The target is a histidinol-phosphatase from a Thermoproteota archaeon, or possibly one domain of it. The site combines a loop bearing charged and nonpolar side chains with a largely hydrophobic helical surface.

Target sequence: MVAGMVREVSIMDLHVHTVYSRDSVIPPQLVASYARVVASLDGIAITDHNTLEGWRRAARSMKEGEFLLIPGVELEFPEGELLLYGIEELPKRFSAADAIDYAREAGGVVAAPHPFDSRRKGIAELVYSLSLDAIEVINARSSKKANSMAAAAARSLGAARLGSSDAHTPIEIGRAVTVFRRRVDSLDDFVRYILSRDTVAAWGGVLFGARRIRVR

The starting design is a 66-residue minibinder: EDEDEDEDDRPFRGMTDRQVVRHLIDYIKAFLIVLSKDDGITREDVEAFIKVGLRYVRRYLRYKAK

Predicted complex (target, then binder):
């Protein structure tokens, strides 16, 4: 970081469910409005269970030039769940490892959501053997212990760190966020900055109380 | 086919009636915030809000009838 320079950041929630996940009550048509207006976010990834339809529905309603909607999905495997970003078609799902290869060949990135949350389908110790780009080190619905274990894994592996709400209701959007240390203007920026580990996981309220934060 | 088959009671398992009502209140509050600050909300957006909210209530009532 260059001393005395003000650097713009992008603040995003990369783990949000819509009604295309049966346990969510967020209409995909309204996700961008909730994210922008209620949570003051610069972008969001819709990551419905095993479908891209929530993202597709939201994308049809998008007209905003300064709000970024990332294609995403939360895929379930016997080993646990993975978040795939930047893909527009689902992989053939033979294994988590095959899905990782697919996402990378398609130009996307892969993260482990809530890997050590025993109440959910975390991949647990497999974070250390799968080749992941990022780890969700703050999931707003997970315990402090589960998040601490994920953070330890991210440190050990040098993975990008994500913070996310795992929102299932509109008010949850932005409770935890991923802060990109540089402005994200496109999907290409999003992918590049995750691959370069240019992110910080944060709690939404603590970082952004009544004020915007700039990385210097 | 607005009353699609949602037979999964999982969202409500372990929840009290008070918790469900709180979720509905939060759902409404979030939308009111959006209406107050986003001039671009369309009739279709309002309809989506109502439809999803009614679906949630209907699923809960079916769950309680068990």
């Amino acid at each position: 970081m260059v001393a005395g320079m003000v650097r713009e950041v992008s603040i995003m929630d990369l783990h949000v469910h819509t009604v295309y996940s049966r346990d969510s009550v967020i209409p995909p048509q309204l996700v961008a409005s909730y994210a922008r207006v209620v949570a003051s976010l610069d972008g969001i990834a819709i990551t419905d269970h095993n479908t891209l339809e929530g993202w597709r529905r939201a994308a049809r309603s998008m007209k905003e030039g300064e709000f970024l909607l990332i294609p995403g999905v939360e895929l379930e495997f016997p080993e646990g769940e993975l978040l795939l970003y930047g893909i527009e078609e689902l992989p053939k799902r033979f294994s988590a490892a095959d899905a990782i290869d697919y996402a990378r060949e398609a130009g996307g990135v892969v993260a482990a959501p809530h890997p050590f949350d025993s109440r959910r389908k975390g991949i647990a110790e497999l974070v250390y053997s799968l080749s992941l780009d990022a780890i969700e080190v703050i999931n707003a619905r997970s315990s402090k212990k589960a998040n601490s274990m994920a953070a330890a894994a991210a440190r050990s592996l040098g993975a990008a760190r994500l913070g996310s709400s795992d929102a299932h209701t509109p008010i949850e959007i932005g409770r935890a966020v991923t802060v990109f240390r540089r402005r994200v203007d496109s999907l290409d920026d999003f992918v590049r900055y995750i691959l370069s580990r240019d992110t910080v996981a944060a709690w939404g309220g603590v970082l952004f109380g009544a004020r915007r934060i700039r990385v210097r | 086919e607005d009353e699609d088959e949602d037979e999964d009671d999982r969202p409500f398992r372990g929840m009290t009636d008070r918790q469900v009502v709180r979720h509905l209140i939060d759902y409404i509050k979030a939308f009111l915030i959006v209406l107050s600050k986003d001039d671009g909300i369309t009739r279709e957006d309002v309809e989506a809000f109502i439809k999803v909210g009614l679906r949630y209530v209907r699923r809960y009532l079916r769950y309680k009838a068990k």

Every effect on binding described here comes from computational scoring of modelled structures rather than from experiment. Each trial alters the parent sequence, meaning the best design so far, and all substitutions are in the binder.

## Trial 1: position 27

Changing Y to M at position 27 is predicted to be neutral, so the parent sequence stays. In helix 2, Y27 rests against target V25 and P170, whereas methionine reaches only V25. The contact with the proline seems dispensable in this background.

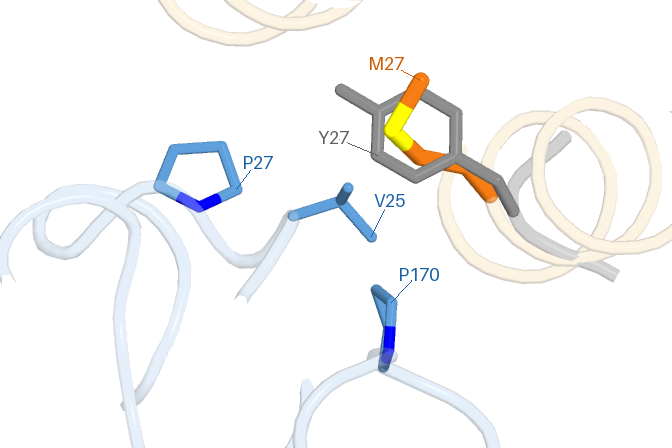
Y to M at position 27, with the old side chain gray, the new one orange, and target V25, P27 and P170 blue. Only one of the repeated predictions is pictured each time, with dashes for its possible hydrogen bonds; some don't hold up in repeat predictions, and the text doesn't count them.

## Trial 2: positions 49 and 52

With F to M at position 49 and V to I at position 52, the design ranks far lower. In helix 3 of the parent, F49 only grazes the target, while V52 sits against target V19, V25 and P27. The variant cannot be placed reliably, so crowding by the larger isoleucine is only a possibility.

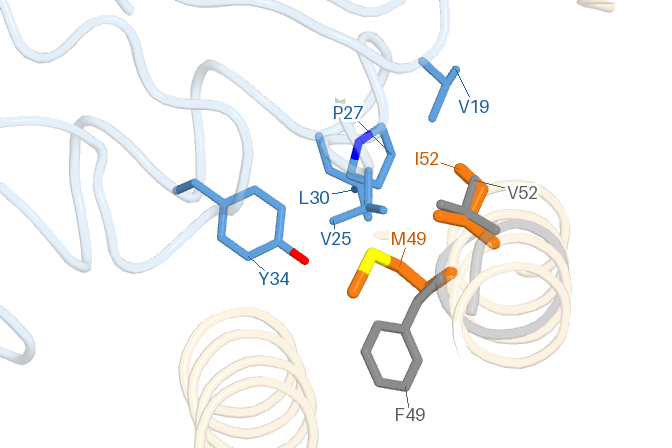
F to M at position 49 and V to I at position 52, with target V19, V25, P27, L30 and Y34.

## Trial 3: positions 34 and 52

Substituting V to L at both positions 34 and 52 is expected to hurt badly. Binder V34, in helix 2, normally nestles against target S33, Y34 and V37. Leucine reaches further than valine and may overfill either spot, but there is no dependable structure to check.

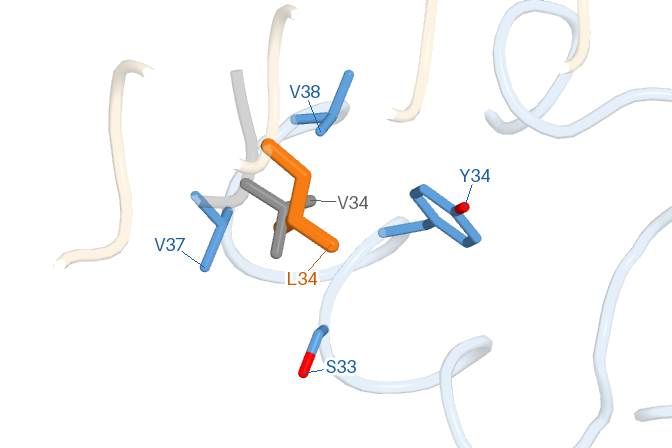
V to L at position 34, beside target S33, Y34, V37 and V38.

## Trial 4: positions 31 and 52

Pairing F to Y at position 31 with V to L at position 52 is predicted to be strongly deleterious. F31 lies against target L30, where an added hydroxyl could be awkward to bury, though the new contacts are uncertain. Every design so far that enlarges residue 52 has fared badly, which suggests limited room without isolating the cause.

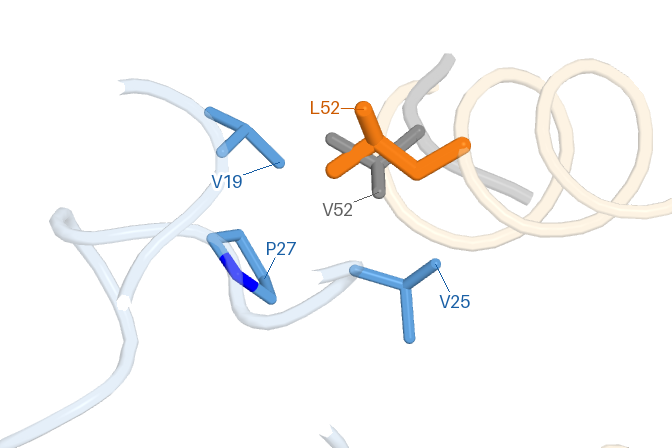
V to L at position 52, beside target V19, V25 and P27.

## Trial 5: positions 38 and 45

D to E at position 38 plus D to N at position 45 makes the design much less likely to bind, by the model. The binder's loop residue D38 hydrogen-bonds to target S33, forms a salt bridge with target R36 and touches target V37, while D45 meets target L30. Glutamate keeps the charge but might overshoot those partners. With no trustworthy arrangement for the variant, neither substitution can be singled out.

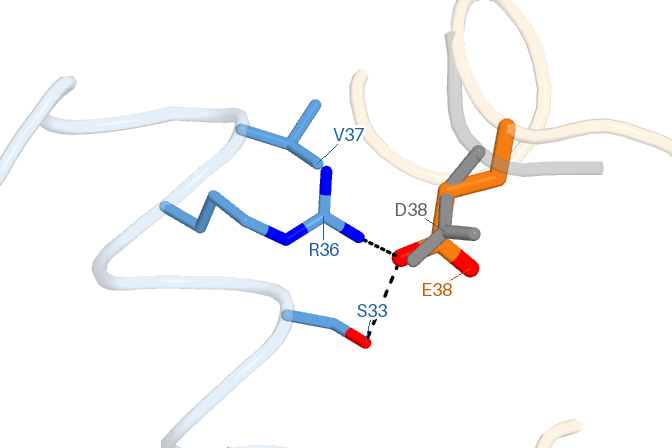
D to E at position 38, with target S33, R36 and V37.

## Trial 6: position 11

The modelled interface improves with P to Q at position 11, and this becomes the parent sequence. Both residues contact target D23, but binder E7 now also leans on target R22. Proline constrains the backbone and lacks an amide hydrogen, so replacing it may let helix 1 settle against the target loop.

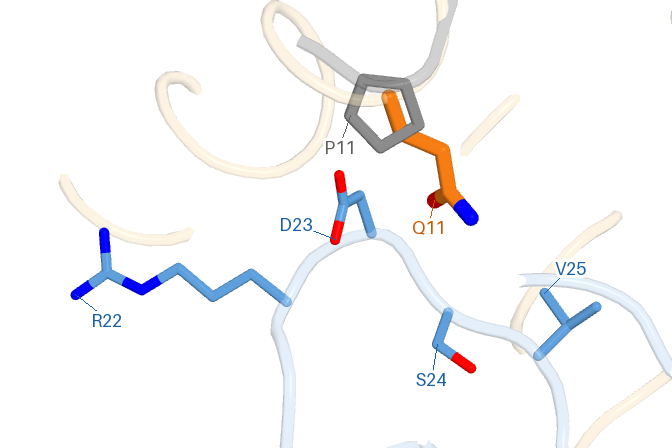
P to Q at position 11, near target R22, D23, S24 and V25.

## Trial 7: position 45

D to L at position 45 leaves the ranking about level and is not kept. Leucine retains the contact with target L30 and adds target Q29. Binder A48 also reaches that glutamine, and E44 hydrogen-bonds to target S61, but D38 loses its bond to target S33. The gains and the loss may cancel.

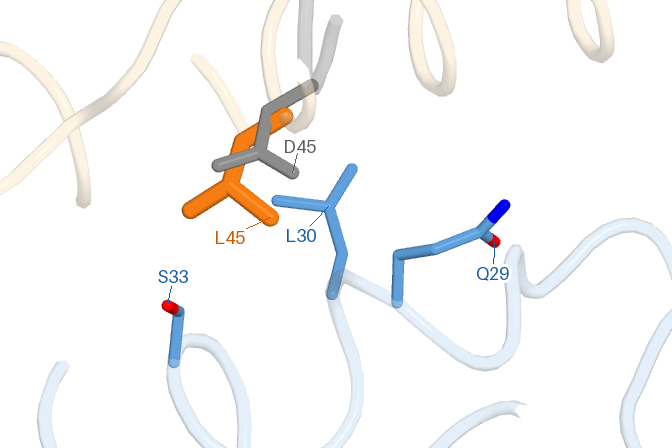
D to L at position 45, with target Q29, L30 and S33.

## Trial 8: position 59

Swapping R to K at position 59 is expected to make little difference, and arginine stays. Either side chain donates a hydrogen bond from helix 3 to the backbone of target R22, which plausibly explains the tolerance.

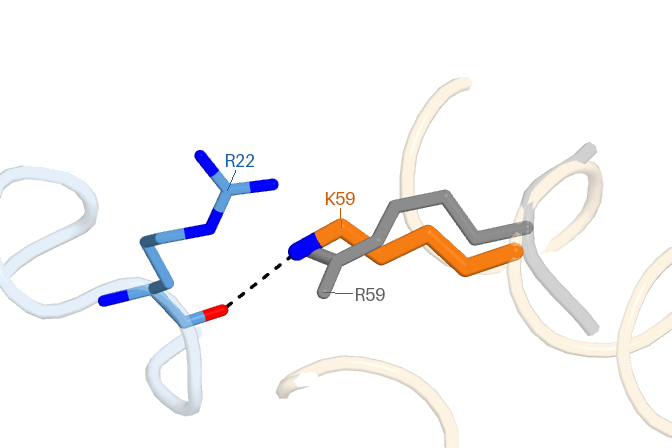
R to K at position 59, beside target R22.

## Trial 9: positions 31 and 45

After F to L at position 31 and D to M at position 45, the modelled interface deteriorates sharply. M45 still meets target L30, but L31 loses the ring's contact with that residue and finds no stable replacement. Binder V34 also leaves target S33, although A30 and F49 gain contacts. Since another nonpolar residue was tolerated at position 45, losing F31 is the likelier cause.

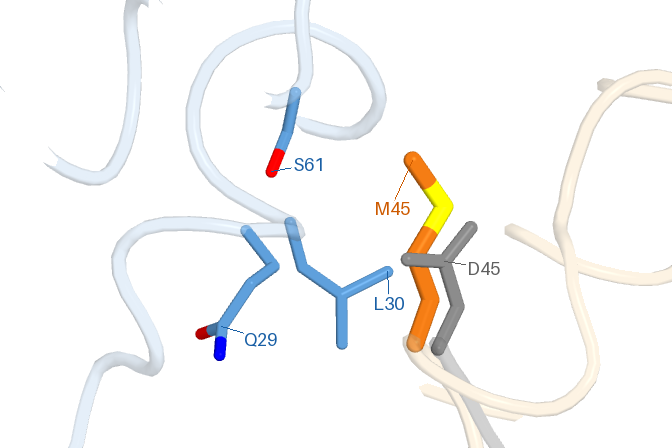
D to M at position 45, with target Q29, L30 and S61.

## Trial 10: positions 30 and 49

A to V at position 30 together with F to Y at position 49 ranks higher, and both enter the parent sequence. Where A30 touches only target Y34, valine also reaches target V38, P170 and I171. Residue 49 remains peripheral with either ring. Better filling of the hydrophobic patch by valine is the natural inference, though it is not tested alone.

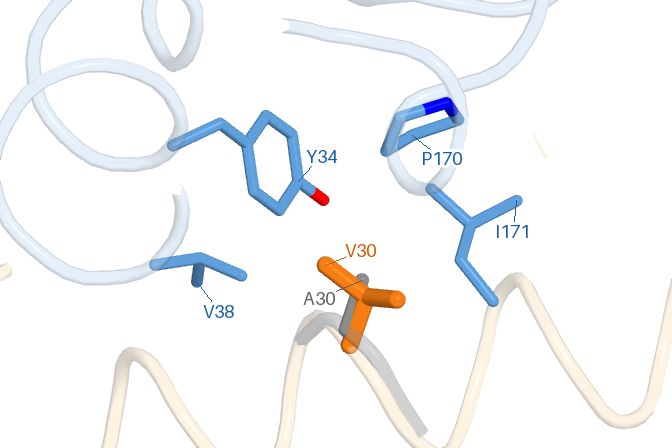
A to V at position 30, among target Y34, V38, P170 and I171.

## Trial 11: positions 33 and 48

Combining I to A at position 33 with A to I at position 48 is predicted to be highly deleterious. Alanine gives up the contact of I33 with target V38, while I48 adds target P27 to an existing contact with target Q29. Binder V30 also loses target V38, and D38 separates from target R36 and V37. Removing bulk from one helix while adding it to another may tilt the binder.

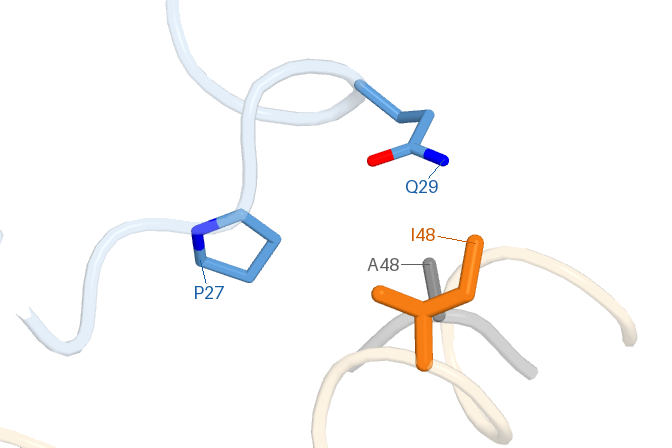
A to I at position 48, beside target P27 and Q29.

## Trial 12: positions 7 and 49

E to D at position 7 with Y to F at position 49 is predicted to be neutral, so neither is adopted. D7 stays against target R22 and adds a salt bridge to it, while residue 49 still only skims the surface. Another ion pair may be worth little where acidic residues are already plentiful.

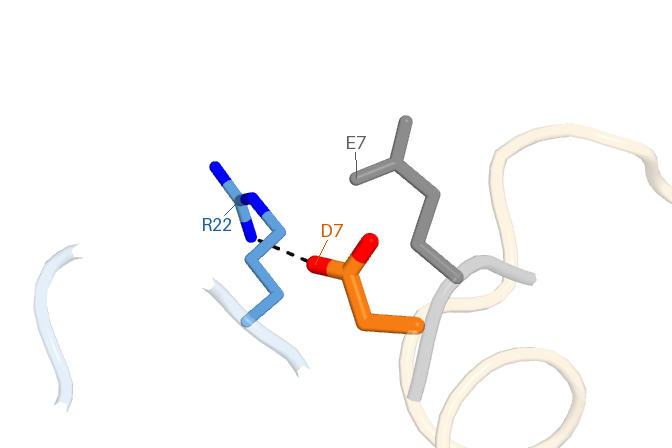
E to D at position 7, beside target R22.

## Trial 13: positions 49 and 52

Y to F at position 49 and V to A at position 52 are together expected to help, and both are carried forward. F49 remains marginal, and A52 keeps target P27 while releasing target V19 and V25. Binder R55 now hydrogen-bonds to the backbone of target V19, A48 meets target P27, and D4 meets target R22, although I33 and D38 lose some packing. The smaller residue 52 may let helix 3 sit closer to the loop, consistent with the poor showing of designs that enlarge it.

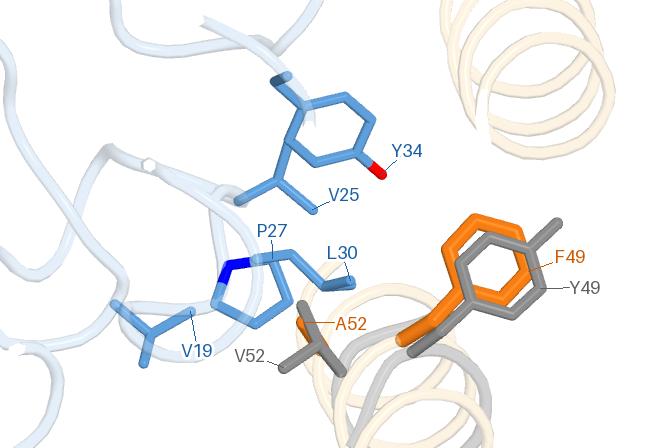
Y to F at position 49 and V to A at position 52, with target V19, V25, P27, L30 and Y34.

## Trial 14: positions 48 and 59

The design ranks lower with A to G at position 48 and R to M at position 59. Glycine largely loses the contact with target P27 and tends to destabilize helices. Methionine removes a positive charge close to target R22, but also the packing and backbone hydrogen bond there. Either loss could outweigh the relief from repulsion.

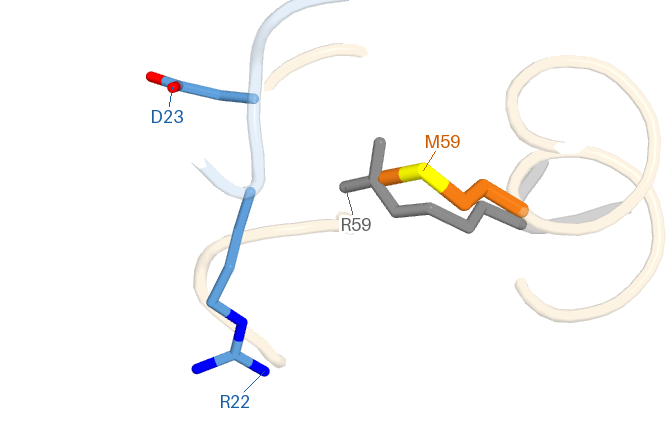
R to M at position 59, near target R22 and D23.

## Trial 15: positions 30 and 55

By the model, V to F at position 30 with R to K at position 55 makes binding far less likely. F30 keeps target V38, P170 and I171 but loses target Y34. K55 lacks arginine's hydrogen bonds to the backbone of target V19 and R22, and binder Q11, V34 and R59 also shed contacts. An oversized ring, the missing guanidinium group or both could be responsible.

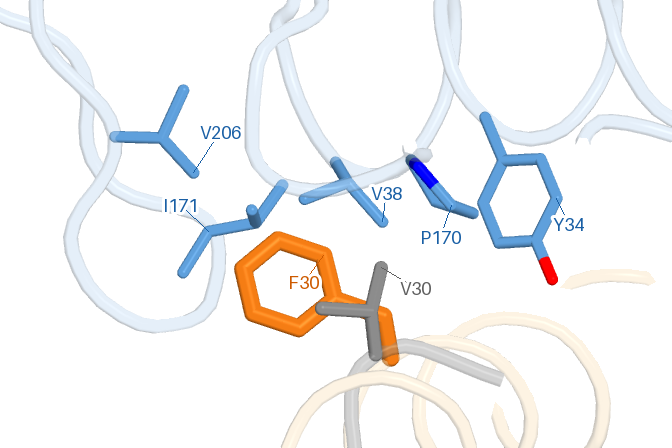
V to F at position 30, among target Y34, V38, P170, I171 and V206.

## Trial 16: position 27

Y to F at position 27 is expected to hurt. Both rings lie against target V25 and P170, and no hydrogen bond from the tyrosine hydroxyl to the target is seen. Elsewhere, A48 loses target P27 while D4 and R55 gain hydrogen bonds, so the contacts do not clearly explain the drop.

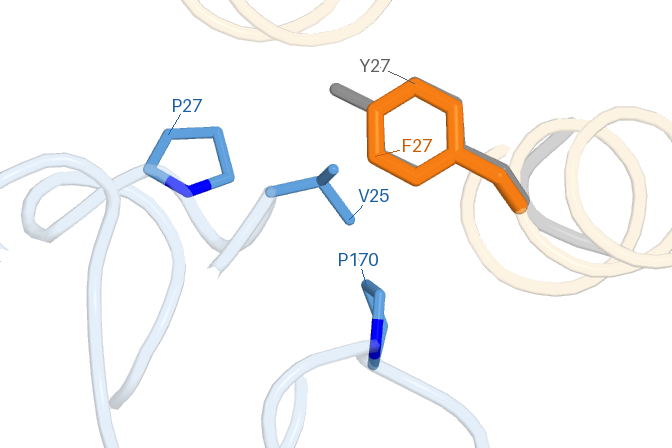
Y to F at position 27, with target V25, P27 and P170.

## Trial 17: positions 7 and 11

The modelled interface deteriorates with E to L at position 7 and Q to Y at position 11. L7 still touches target R22 but cannot complement its charge. In the current parent, Q11 hydrogen-bonds to the backbone of target D23, which tyrosine hardly reaches. Binder D8 also loses its salt bridge and R55 its backbone bond to target R22, suggesting a wider disturbance of the polar network.

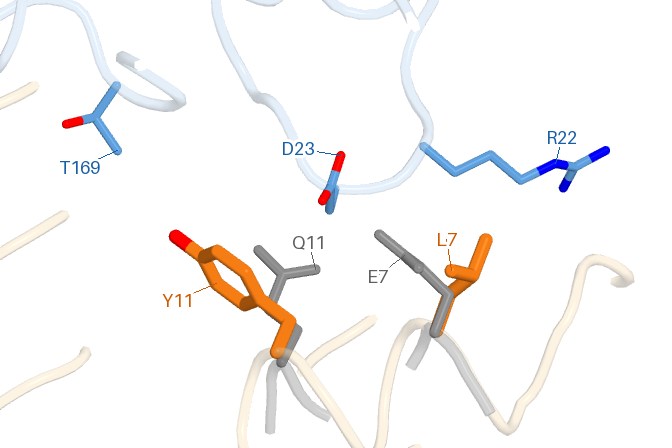
E to L at position 7 and Q to Y at position 11, near target R22, D23 and T169.

## Trial 18: positions 37 and 45

K to E at position 37 combined with D to F at position 45 ranks far lower. In the parent, K37 lies along target V37 and D45 against target L30. The charge reversal beside binder D38 or the bulky ring might disrupt this edge, but the variant's placement is too uncertain to tell.

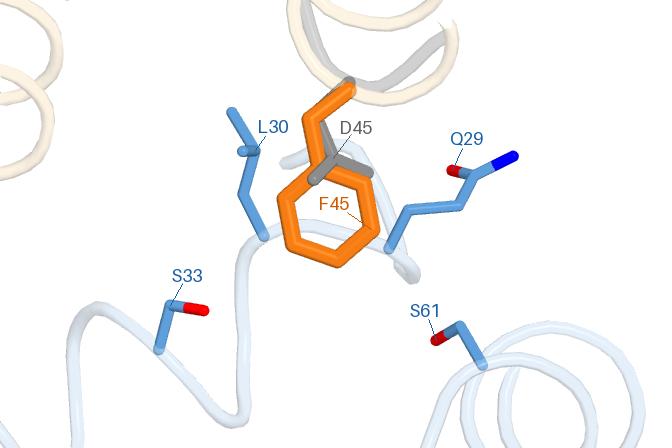
D to F at position 45, with target Q29, L30, S33 and S61.

## What the predictions favor

The best design overall comes from trial 13: EDEDEDEDDRQFRGMTDRQVVRHLIDYIKVFLIVLSKDDGITREDVEAFIKAGLRYVRRYLRYKAK

It ranks far higher than the start and has a confidently predicted interface. It carries P to Q at position 11, A to V at position 30 and V to A at position 52, with position 49 back at phenylalanine.

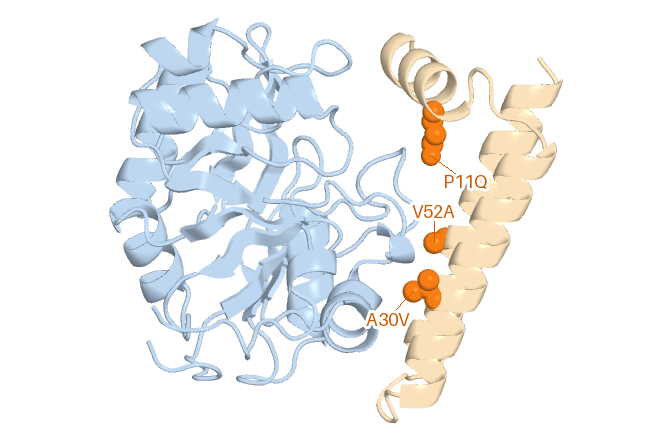
The final complex, with the target pale blue, the binder pale orange and side chains that differ from the start as orange spheres.

Against the target's helical surface, the predictions favor closely fitted hydrophobic residues on helix 2: valine at positions 30 and 34 and phenylalanine at 31, followed by D38 pairing with target S33 and R36. At position 27, tyrosine ranks above phenylalanine, although methionine is tolerated in the starting background. On helix 3, the favored design sets small alanines at 48 and 52 against target P27, with Y56 on target V25.

Along the target loop, the predictions favor acidic binder residues at 4, 7 and 8 around target R22, plus side chains that hydrogen-bond to the target backbone: Q11, R55, and arginine or lysine at 59. They disfavor extra bulk at 34, 48 and 52, aromatic rings at 11, 30 and 45, and removal of those hydrogen-bond donors. These cautions come from paired substitutions, so each is provisional for any single position.